# Recognition of a bacterial aminoacyltransferase by a nanobody

The target was an aminoacyltransferase from bacteria, possibly a single domain of the enzyme.

Target sequence: MTSRDEYVQKLKAQLEQWNAEAGKWEAKAKSAEAGMKAEYEKHLEQWRARRDEALYQMRLLQNASADAWTEMMRGADEAWERMQEAFSSARSKFEKK

The site lay on helices and drew on two stretches of the target chain, S3 to Q14 and W69 to E85. It mixed nonpolar and aromatic residues (Y7, L11, W69, M73, W80) with acids (E6, D77, E78, E81, E85) and bases (K10, R74, R82).

Starting nanobody: QVQLQESGGGLVQPGGSLRLSCTASESMSNIKFEGWYRQISGKERELVARILLHFHITDYSDSVKGRFTITRDNTKNTVYLQMNSLKRGDTAVYYCNAYVRGRGGSEDIWGQGTQVTVSS

Here is the predicted structure of the unmutated complex.
């Protein structure tokens, strides 16, 4: 298994963990009253946007040549960091109190 | 400002071994990647080995796989490059690098370089 394959595998594993938790937030947003529903959906949209960016960066990383994967790795790492920030922000809103 | 200091370079025969050390002037908790590059005379700097610290993945250039090993000692803020089975083509200036995330973005920090010469 190459270093790229191992890195992608670990990125995917972390994404699966985040997606499982986001599924709980989707359900909570569906059952929330209108005012809170709008607040929850705002944070879910931010999460989905970061997830879509991260999936794009992972696709670039997987398809890169050996020479290019090094630079694509930096982009993927930054995208995953932004996802972590969005995940933490959403968790604080959905799991408060 | 954080500075990186390399040591351990020198002259060695083909087939020989050297261990390079790179010590940071202070502890850095925001390191993303850390490793070694080299510049062969007349060529661009190229990756040798690095550690992706988020997942603790080691990454090696094809030219050094199986011969070089990168390790990190967190208690000493030091990264090591163990170079075995050295070849004349490994002759280069070896640079330590850290890619760190600051508040205003990510940046590379470079050492001054240490010469490795493989010659009989």
């Amino acid at each position: 298994m190459t270093s790229r394959d191992e890195y992608v595998q670990k990125l995917k594993a972390q994404l699966e963990q985040w997606n499982a938790e986001a599924g709980k937030w989707e359900a909570k947003a569906k059952s929330a009253e209108a005012g809170m529903k709008a607040e929850y959906e705002k944070h879910l949209e931010q999460w989905r946007a970061r997830r879509d960016e991260a999936l794009y960066q992972m696709r670039l990383l997987q398809n890169a040549s050996a020479d290019a994967w090094t630079e694509m790795m930096r982009g993927a790492d930054e995208a995953w960091e932004r996802m972590q920030e969005a995940f933490s922000s959403a968790r604080s809103k959905f799991e408060k109190k | 400002q954080v500075q990186l200091q390399e040591s351990g370079g020198g002259l060695v025969q083909p087939g020989g071994s050297l261990r390079l050390s790179c010590t940071a002037s202070e502890s850095m908790s925001n390191i993303k990647f850390e490793g070694w590059y080299r510049q062969i005379s007349g060529k661009e700097r190229e990756l040798v080995a690095r550690i992706l610290l988020h997942f603790h993945i080691t990454d090696y250039s094809d030219s050094v796989k199986g011969r070089f090993t990168i390790t990190r000692d967190n208690t000493k803020n030091t990264v090591y490059l163990q170079m075995n089975s050295l070849k004349r083509g490994d002759t280069a200036v070896y640079y330590c690098n850290a890619y760190v995330r600051g508040r205003g973005g990510s940046e590379d920090i470079w050492g001054q370089g240490t010469q490795v010469t493989v010659s009989s």

Residues are numbered sequentially along each chain, without an antibody numbering scheme. All structures and binding effects described here were computed, not measured. Each variant was made from, and compared with, the best design up to that point, called the incumbent. Substitutions always refer to the nanobody.

1. D108L, in CDR3, was disfavored by the calculation. The aspartate had formed a salt bridge with target R74, which an uncharged leucine cannot do. Losing that pairing may have contributed, but the variant could not be placed on the target with confidence, so its contacts were unknown.

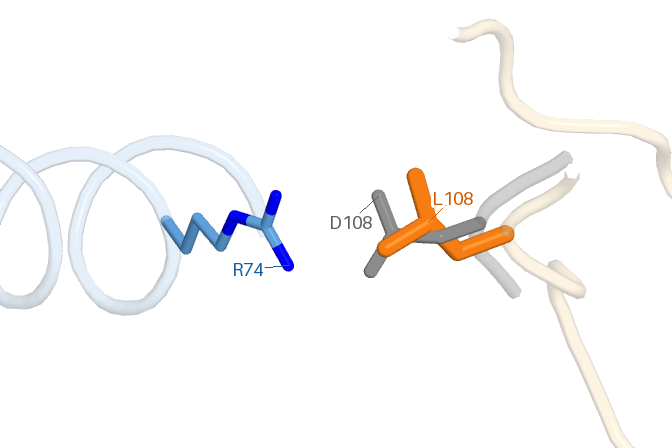
D108L near target R74, with the variant laid onto the earlier pose and the old side chain in gray, the new one in orange and the target residue in blue. Each close-up shows one of several predicted models, with close polar atoms joined by dashes; a bond that most other predictions lack is treated as absent in the text.

2. With H54Y+D108S, predicted affinity decreased. H54 in CDR2 had only grazed target Q14 and D77, while serine at 108 removed the charge facing target R74. The model again gave no reliable binding geometry, and the effects of the two substitutions could not be separated.

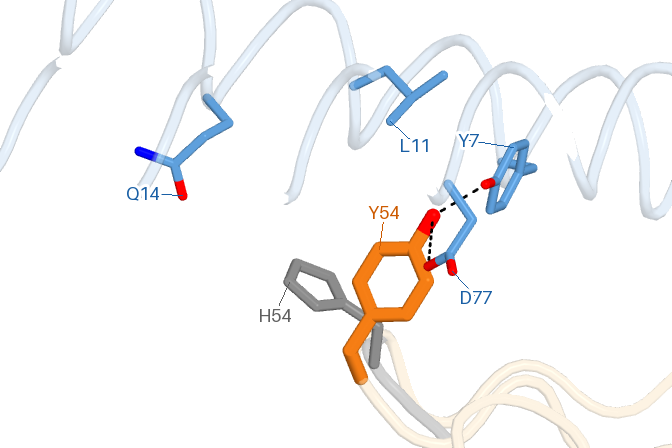
H54Y with target Y7, L11, Q14 and D77.

3. K32R, in CDR1, was predicted to strengthen binding. Arginine kept the lysine's salt bridges to target D77 and E81 and also packed against D77. Its broad, flat guanidinium group probably fitted these acids better than a compact ammonium group, although a backbone hydrogen bond between binder F55 and target K10 disappeared. This variant became the incumbent.

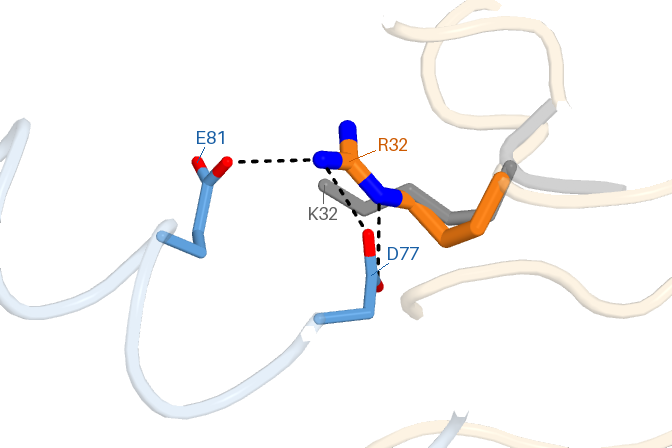
K32R with target D77 and E81.

4. The modelled interface deteriorated sharply with L52Y+D108E. In CDR2, tyrosine lay against target Y7 and M73 as leucine had, and added a hydrogen bond to target W69; glutamate preserved the salt bridge to target R74. Binder S106 gained a hydrogen bond to target E78, while binder R50 stopped packing on target T70. Either larger side chain might have strained the fit, but the contacts did not account for so large a decline.

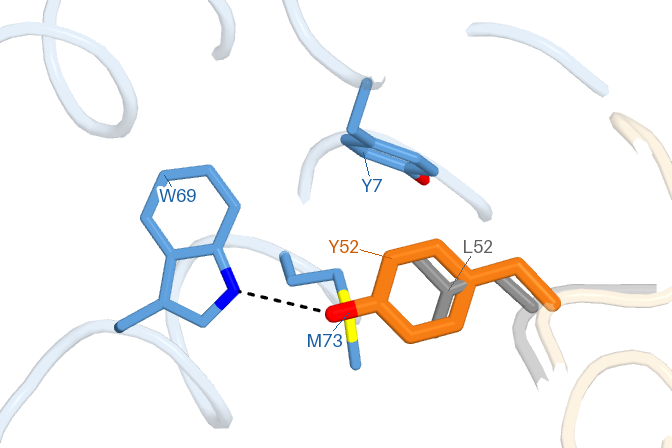
L52Y with target Y7, W69 and M73.

5. Y99P+R101V, both in CDR3, was strongly disfavored by the calculation. Y99 had rested on target R74 and R101 on target E81, whereas proline scarcely reached R74 and valine only brushed target R82. The nanobody shifted, gaining contacts that included a salt bridge from its E34 to target R74. However, its R32 lost hold of target D77, and its F33 left target M73. Removing the long CDR3 side chains apparently unsettled CDR1 as well, though neither substitution could be singled out.

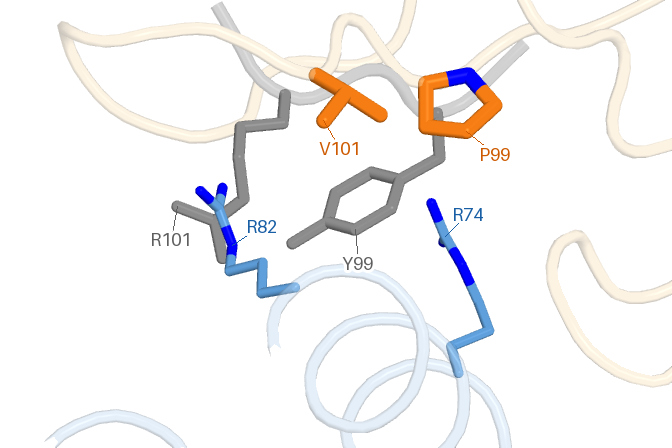
R101V and Y99P with target R74 and R82, the old binder laid onto the new pose.

6. R101Y alone was predicted to weaken binding. Arginine had packed on target E81; tyrosine did so too, while also lying against target E78 and hydrogen-bonding to target D77. The backbone hydrogen bond from binder F55 to target K10 returned. The added contacts did not explain the result, but a positive charge may have suited this acidic surface better than a neutral ring.

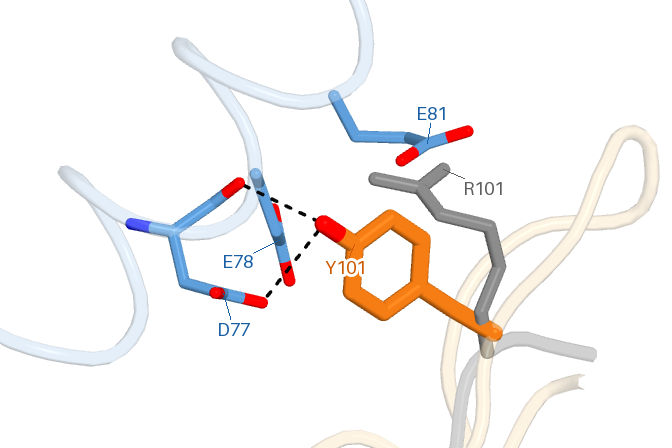
R101Y with target D77, E78 and E81.

7. Predicted affinity fell steeply with F33Y, in CDR1. Both rings packed on target M73, R74 and D77. Elsewhere, binder R32 ceased to pack on D77, and binder S106 gained a hydrogen bond to target E78. The added hydroxyl found no hydrogen-bonding partner on the target, so the cost of accommodating an unsatisfied polar group was a plausible, unproven cause.

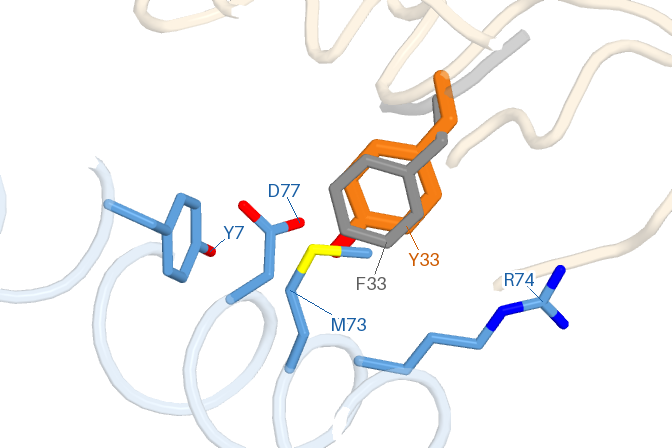
F33Y with target Y7, M73, R74 and D77.

8. R32I was predicted to weaken binding greatly. A short, branched hydrocarbon replaced the arginine that had paired with target D77 and E81. No dependable pose emerged, but together with K32R the result suggested that this position needed both reach and positive charge.

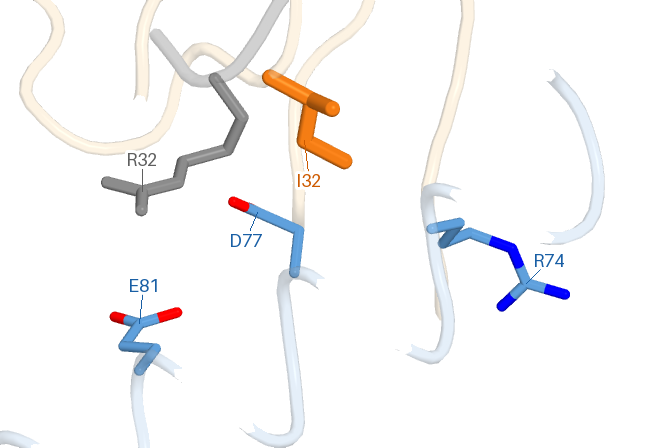
R32I with target R74, D77 and E81.

9. The calculation disfavored F33V. Valine kept no stable contact with the target, giving up the ring's packing on M73, R74 and D77. The nanobody moved so that its E34 and N97 engaged target R74, while its T58 and D59 lost contacts with target S3 and its R32 no longer packed on target D77. With valine apparently too small and tyrosine faring poorly, phenylalanine seemed to offer the appropriate size and polarity.

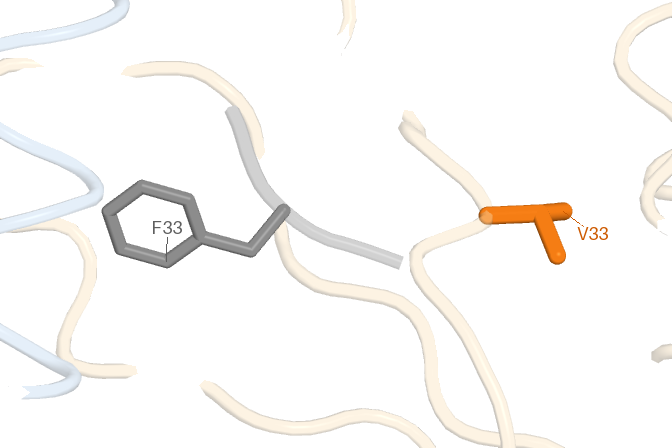
F33V, with the old binder laid onto the new pose and no target residue close enough to be drawn.

10. With I57T, in CDR2, the modelled interface deteriorated markedly. Isoleucine had packed against target E6, Y7 and K10. Threonine still touched K10 and hydrogen-bonded to E6, but no longer lay against Y7. A polar bond that competed with water was probably poor compensation for nonpolar contact with an aromatic ring.

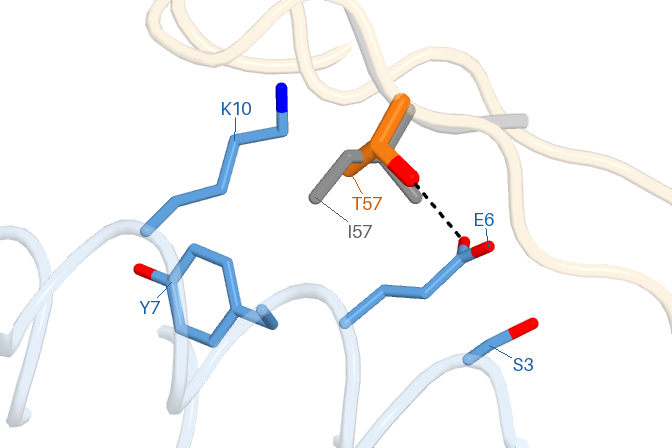
I57T with target S3, E6, Y7 and K10.

11. Predicted affinity increased with H54R. In the incumbent, histidine had hydrogen-bonded to target Q14. Arginine instead formed salt bridges with target D77 and E81, hydrogen-bonded to the D77 backbone and packed on target W80 and E81. Its length and charge appeared well matched to acids bordered by an indole ring. Binder R32 also gained packing on E81, and binder R101 paired with target E85, albeit close to the like charge of target R82. Binder R50 lost its packing on target T70. This variant became the incumbent.

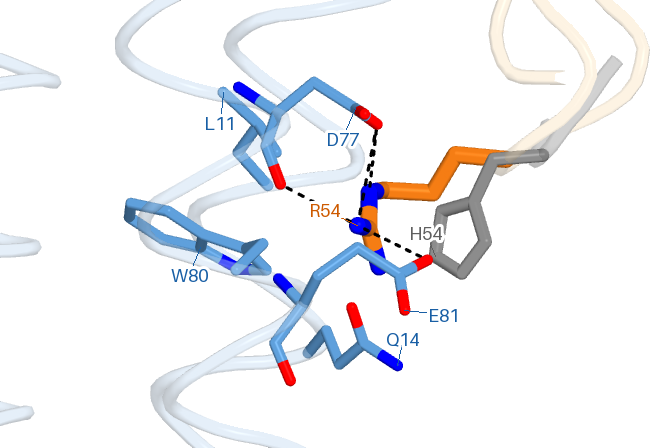
H54R with target L11, Q14, D77, W80 and E81.

12. F55M, in CDR2, was heavily disfavored by the calculation. Methionine touched the same target residues, Y7, K10 and L11, and made a backbone hydrogen bond to K10, against which binder I57 also packed. Nothing in these contacts explained the decline. A rigid aromatic ring may simply have covered this patch better than a flexible chain.

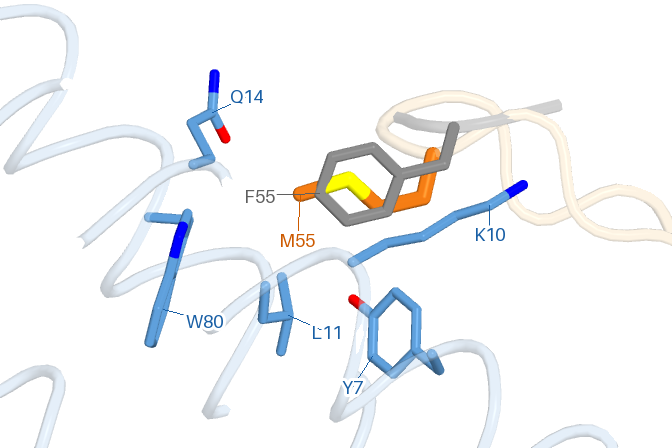
F55M with target Y7, K10, L11, Q14 and W80.

13. R54I caused a large decrease in predicted affinity. Isoleucine made no lasting target contact, forfeiting the arginine's interactions with D77, W80 and E81. Binder R32 also lost its packing on target E81, and binder R101 its salt bridge to target E78. Hydrophobicity evidently could not replace a long cationic side chain here.

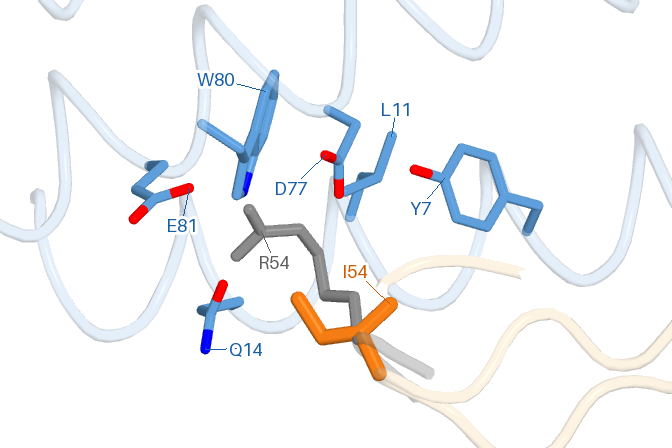
R54I with target Y7, L11, Q14, D77, W80 and E81.

14. The modelled interface deteriorated with R54S. Serine lay only marginally against target Y7 and abandoned the arginine's partners, and binder R32 lost its contacts with target E81. Binder R101 formed salt bridges to target D77 and E81, while binder R50 regained packing on target T70. These adjustments may explain why serine cost less than isoleucine.

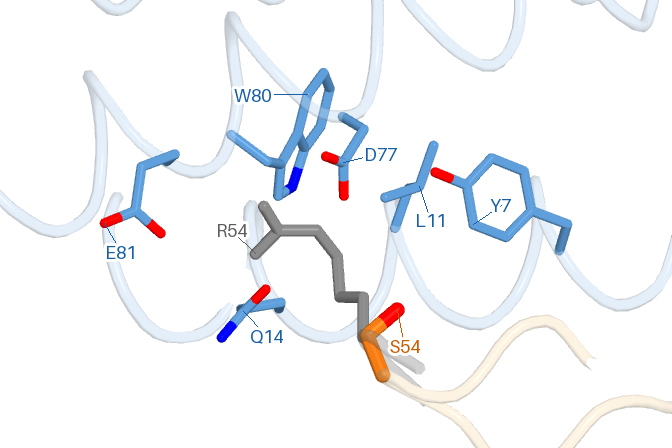
R54S with target Y7, L11, Q14, D77, W80 and E81.

15. L52I+H56N, both in CDR2, was favored by the calculation. Isoleucine packed on target Y7 and M73 just as leucine had, and neither residue at 56 made steady contact with the target. The contacts therefore left the gain unexplained. A subtler fit or a change in loop conformation was possible, and neither substitution could be credited alone. Both were carried into the new incumbent.

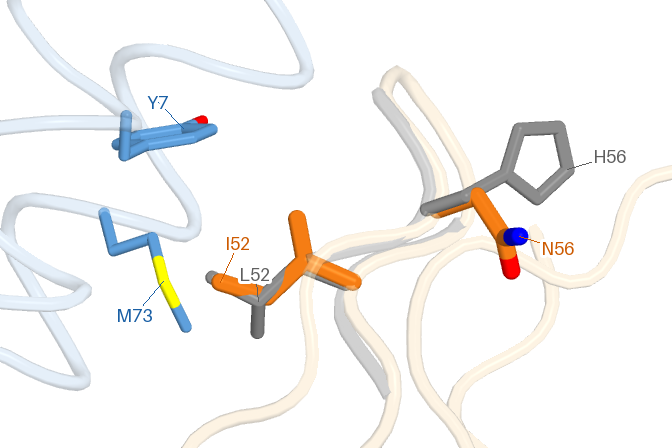
L52I and H56N with target Y7 and M73.

16. R50Y, in CDR2, was predicted to weaken binding. Tyrosine retained the packing on target M73 but lacked the arginine's hydrogen bond to target T70. Binder D59 exchanged its hydrogen bond to target S3 for a salt bridge with target R4, and the backbone of binder T58 bonded to S3. The flexible arginine was probably better able to reach T70 while lying against M73.

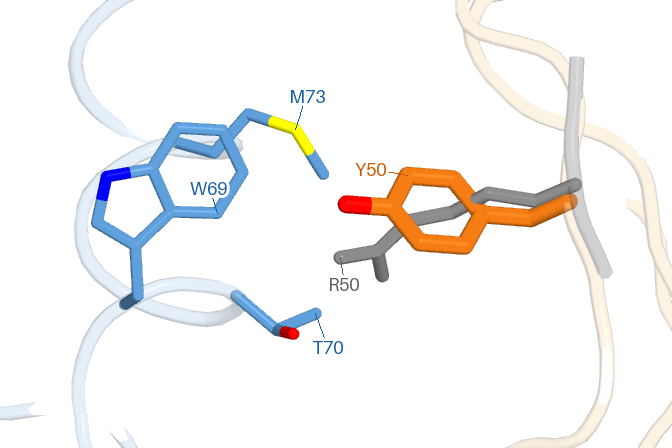
R50Y with target W69, T70 and M73.

17. For D59T+R101Q, predicted affinity decreased substantially. D59 in CDR2 had packed on and hydrogen-bonded to target S3. R101 had lain against target E78 and E81 and formed salt bridges with target E78 and E85. The variant removed a charge at each end of the interface, but its pose was too uncertain to interpret, and the loss could not be apportioned.

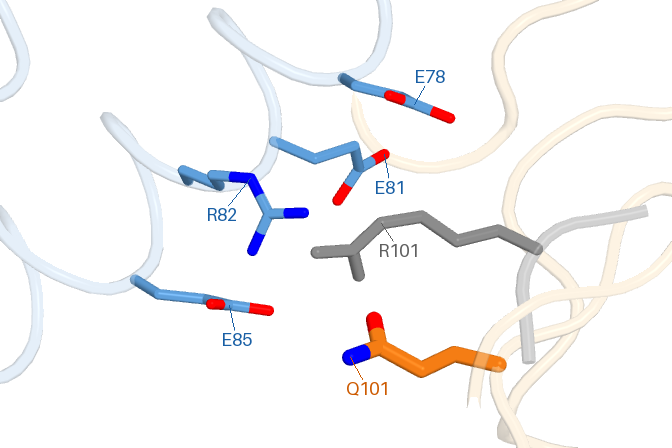
R101Q with target E78, E81, R82 and E85.

The best design overall was variant 15, which carried K32R+L52I+H54R+H56N. The calculation favored it strongly over the starting nanobody and modelled its interface with confidence.

Final nanobody: QVQLQESGGGLVQPGGSLRLSCTASESMSNIRFEGWYRQISGKERELVARIILRFNITDYSDSVKGRFTITRDNTKNTVYLQMNSLKRGDTAVYYCNAYVRGRGGSEDIWGQGTQVTVSS

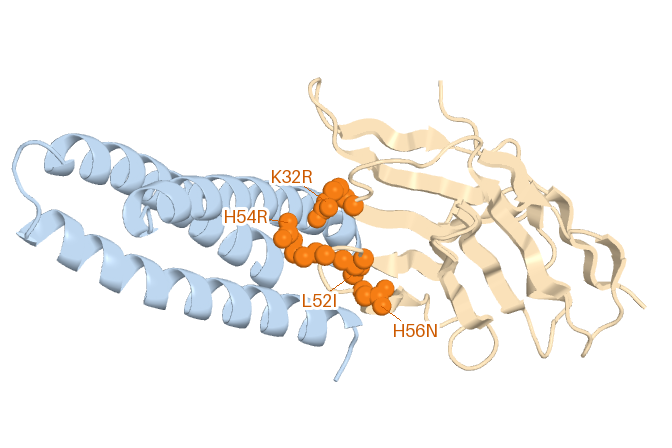
The whole final complex, with the target in pale blue, the binder in pale orange and the side chains that differ from the start as orange spheres.

For this target, the predictions favored long, positively charged side chains facing the acidic patch: binder R32 and R54 against target D77 and E81, and binder R101 against target E78 and E85. Beside these, they favored closely fitted nonpolar residues: binder F33 on target M73, R74 and D77, binder F55 on target Y7, K10 and L11, and binder I57 against Y7. Isoleucine at binder position 52 suited target Y7 and M73, although it was tested only together with H56N. Binder R50, hydrogen-bonded to target T70, and binder D108, paired with target R74, were also preferred to their replacements. Binder Y99 and D59 contacted target R74 and S3, respectively, but were never varied alone.

The changes to avoid, on these predictions, were replacing the interface arginines with neutral residues, removing the acid at 108, shrinking or hydroxylating F33, exchanging the F55 ring for a flexible chain, and making position 57 polar. An added hydrogen bond was no assurance of higher predicted affinity when it came at the expense of charge complementarity or nonpolar fit.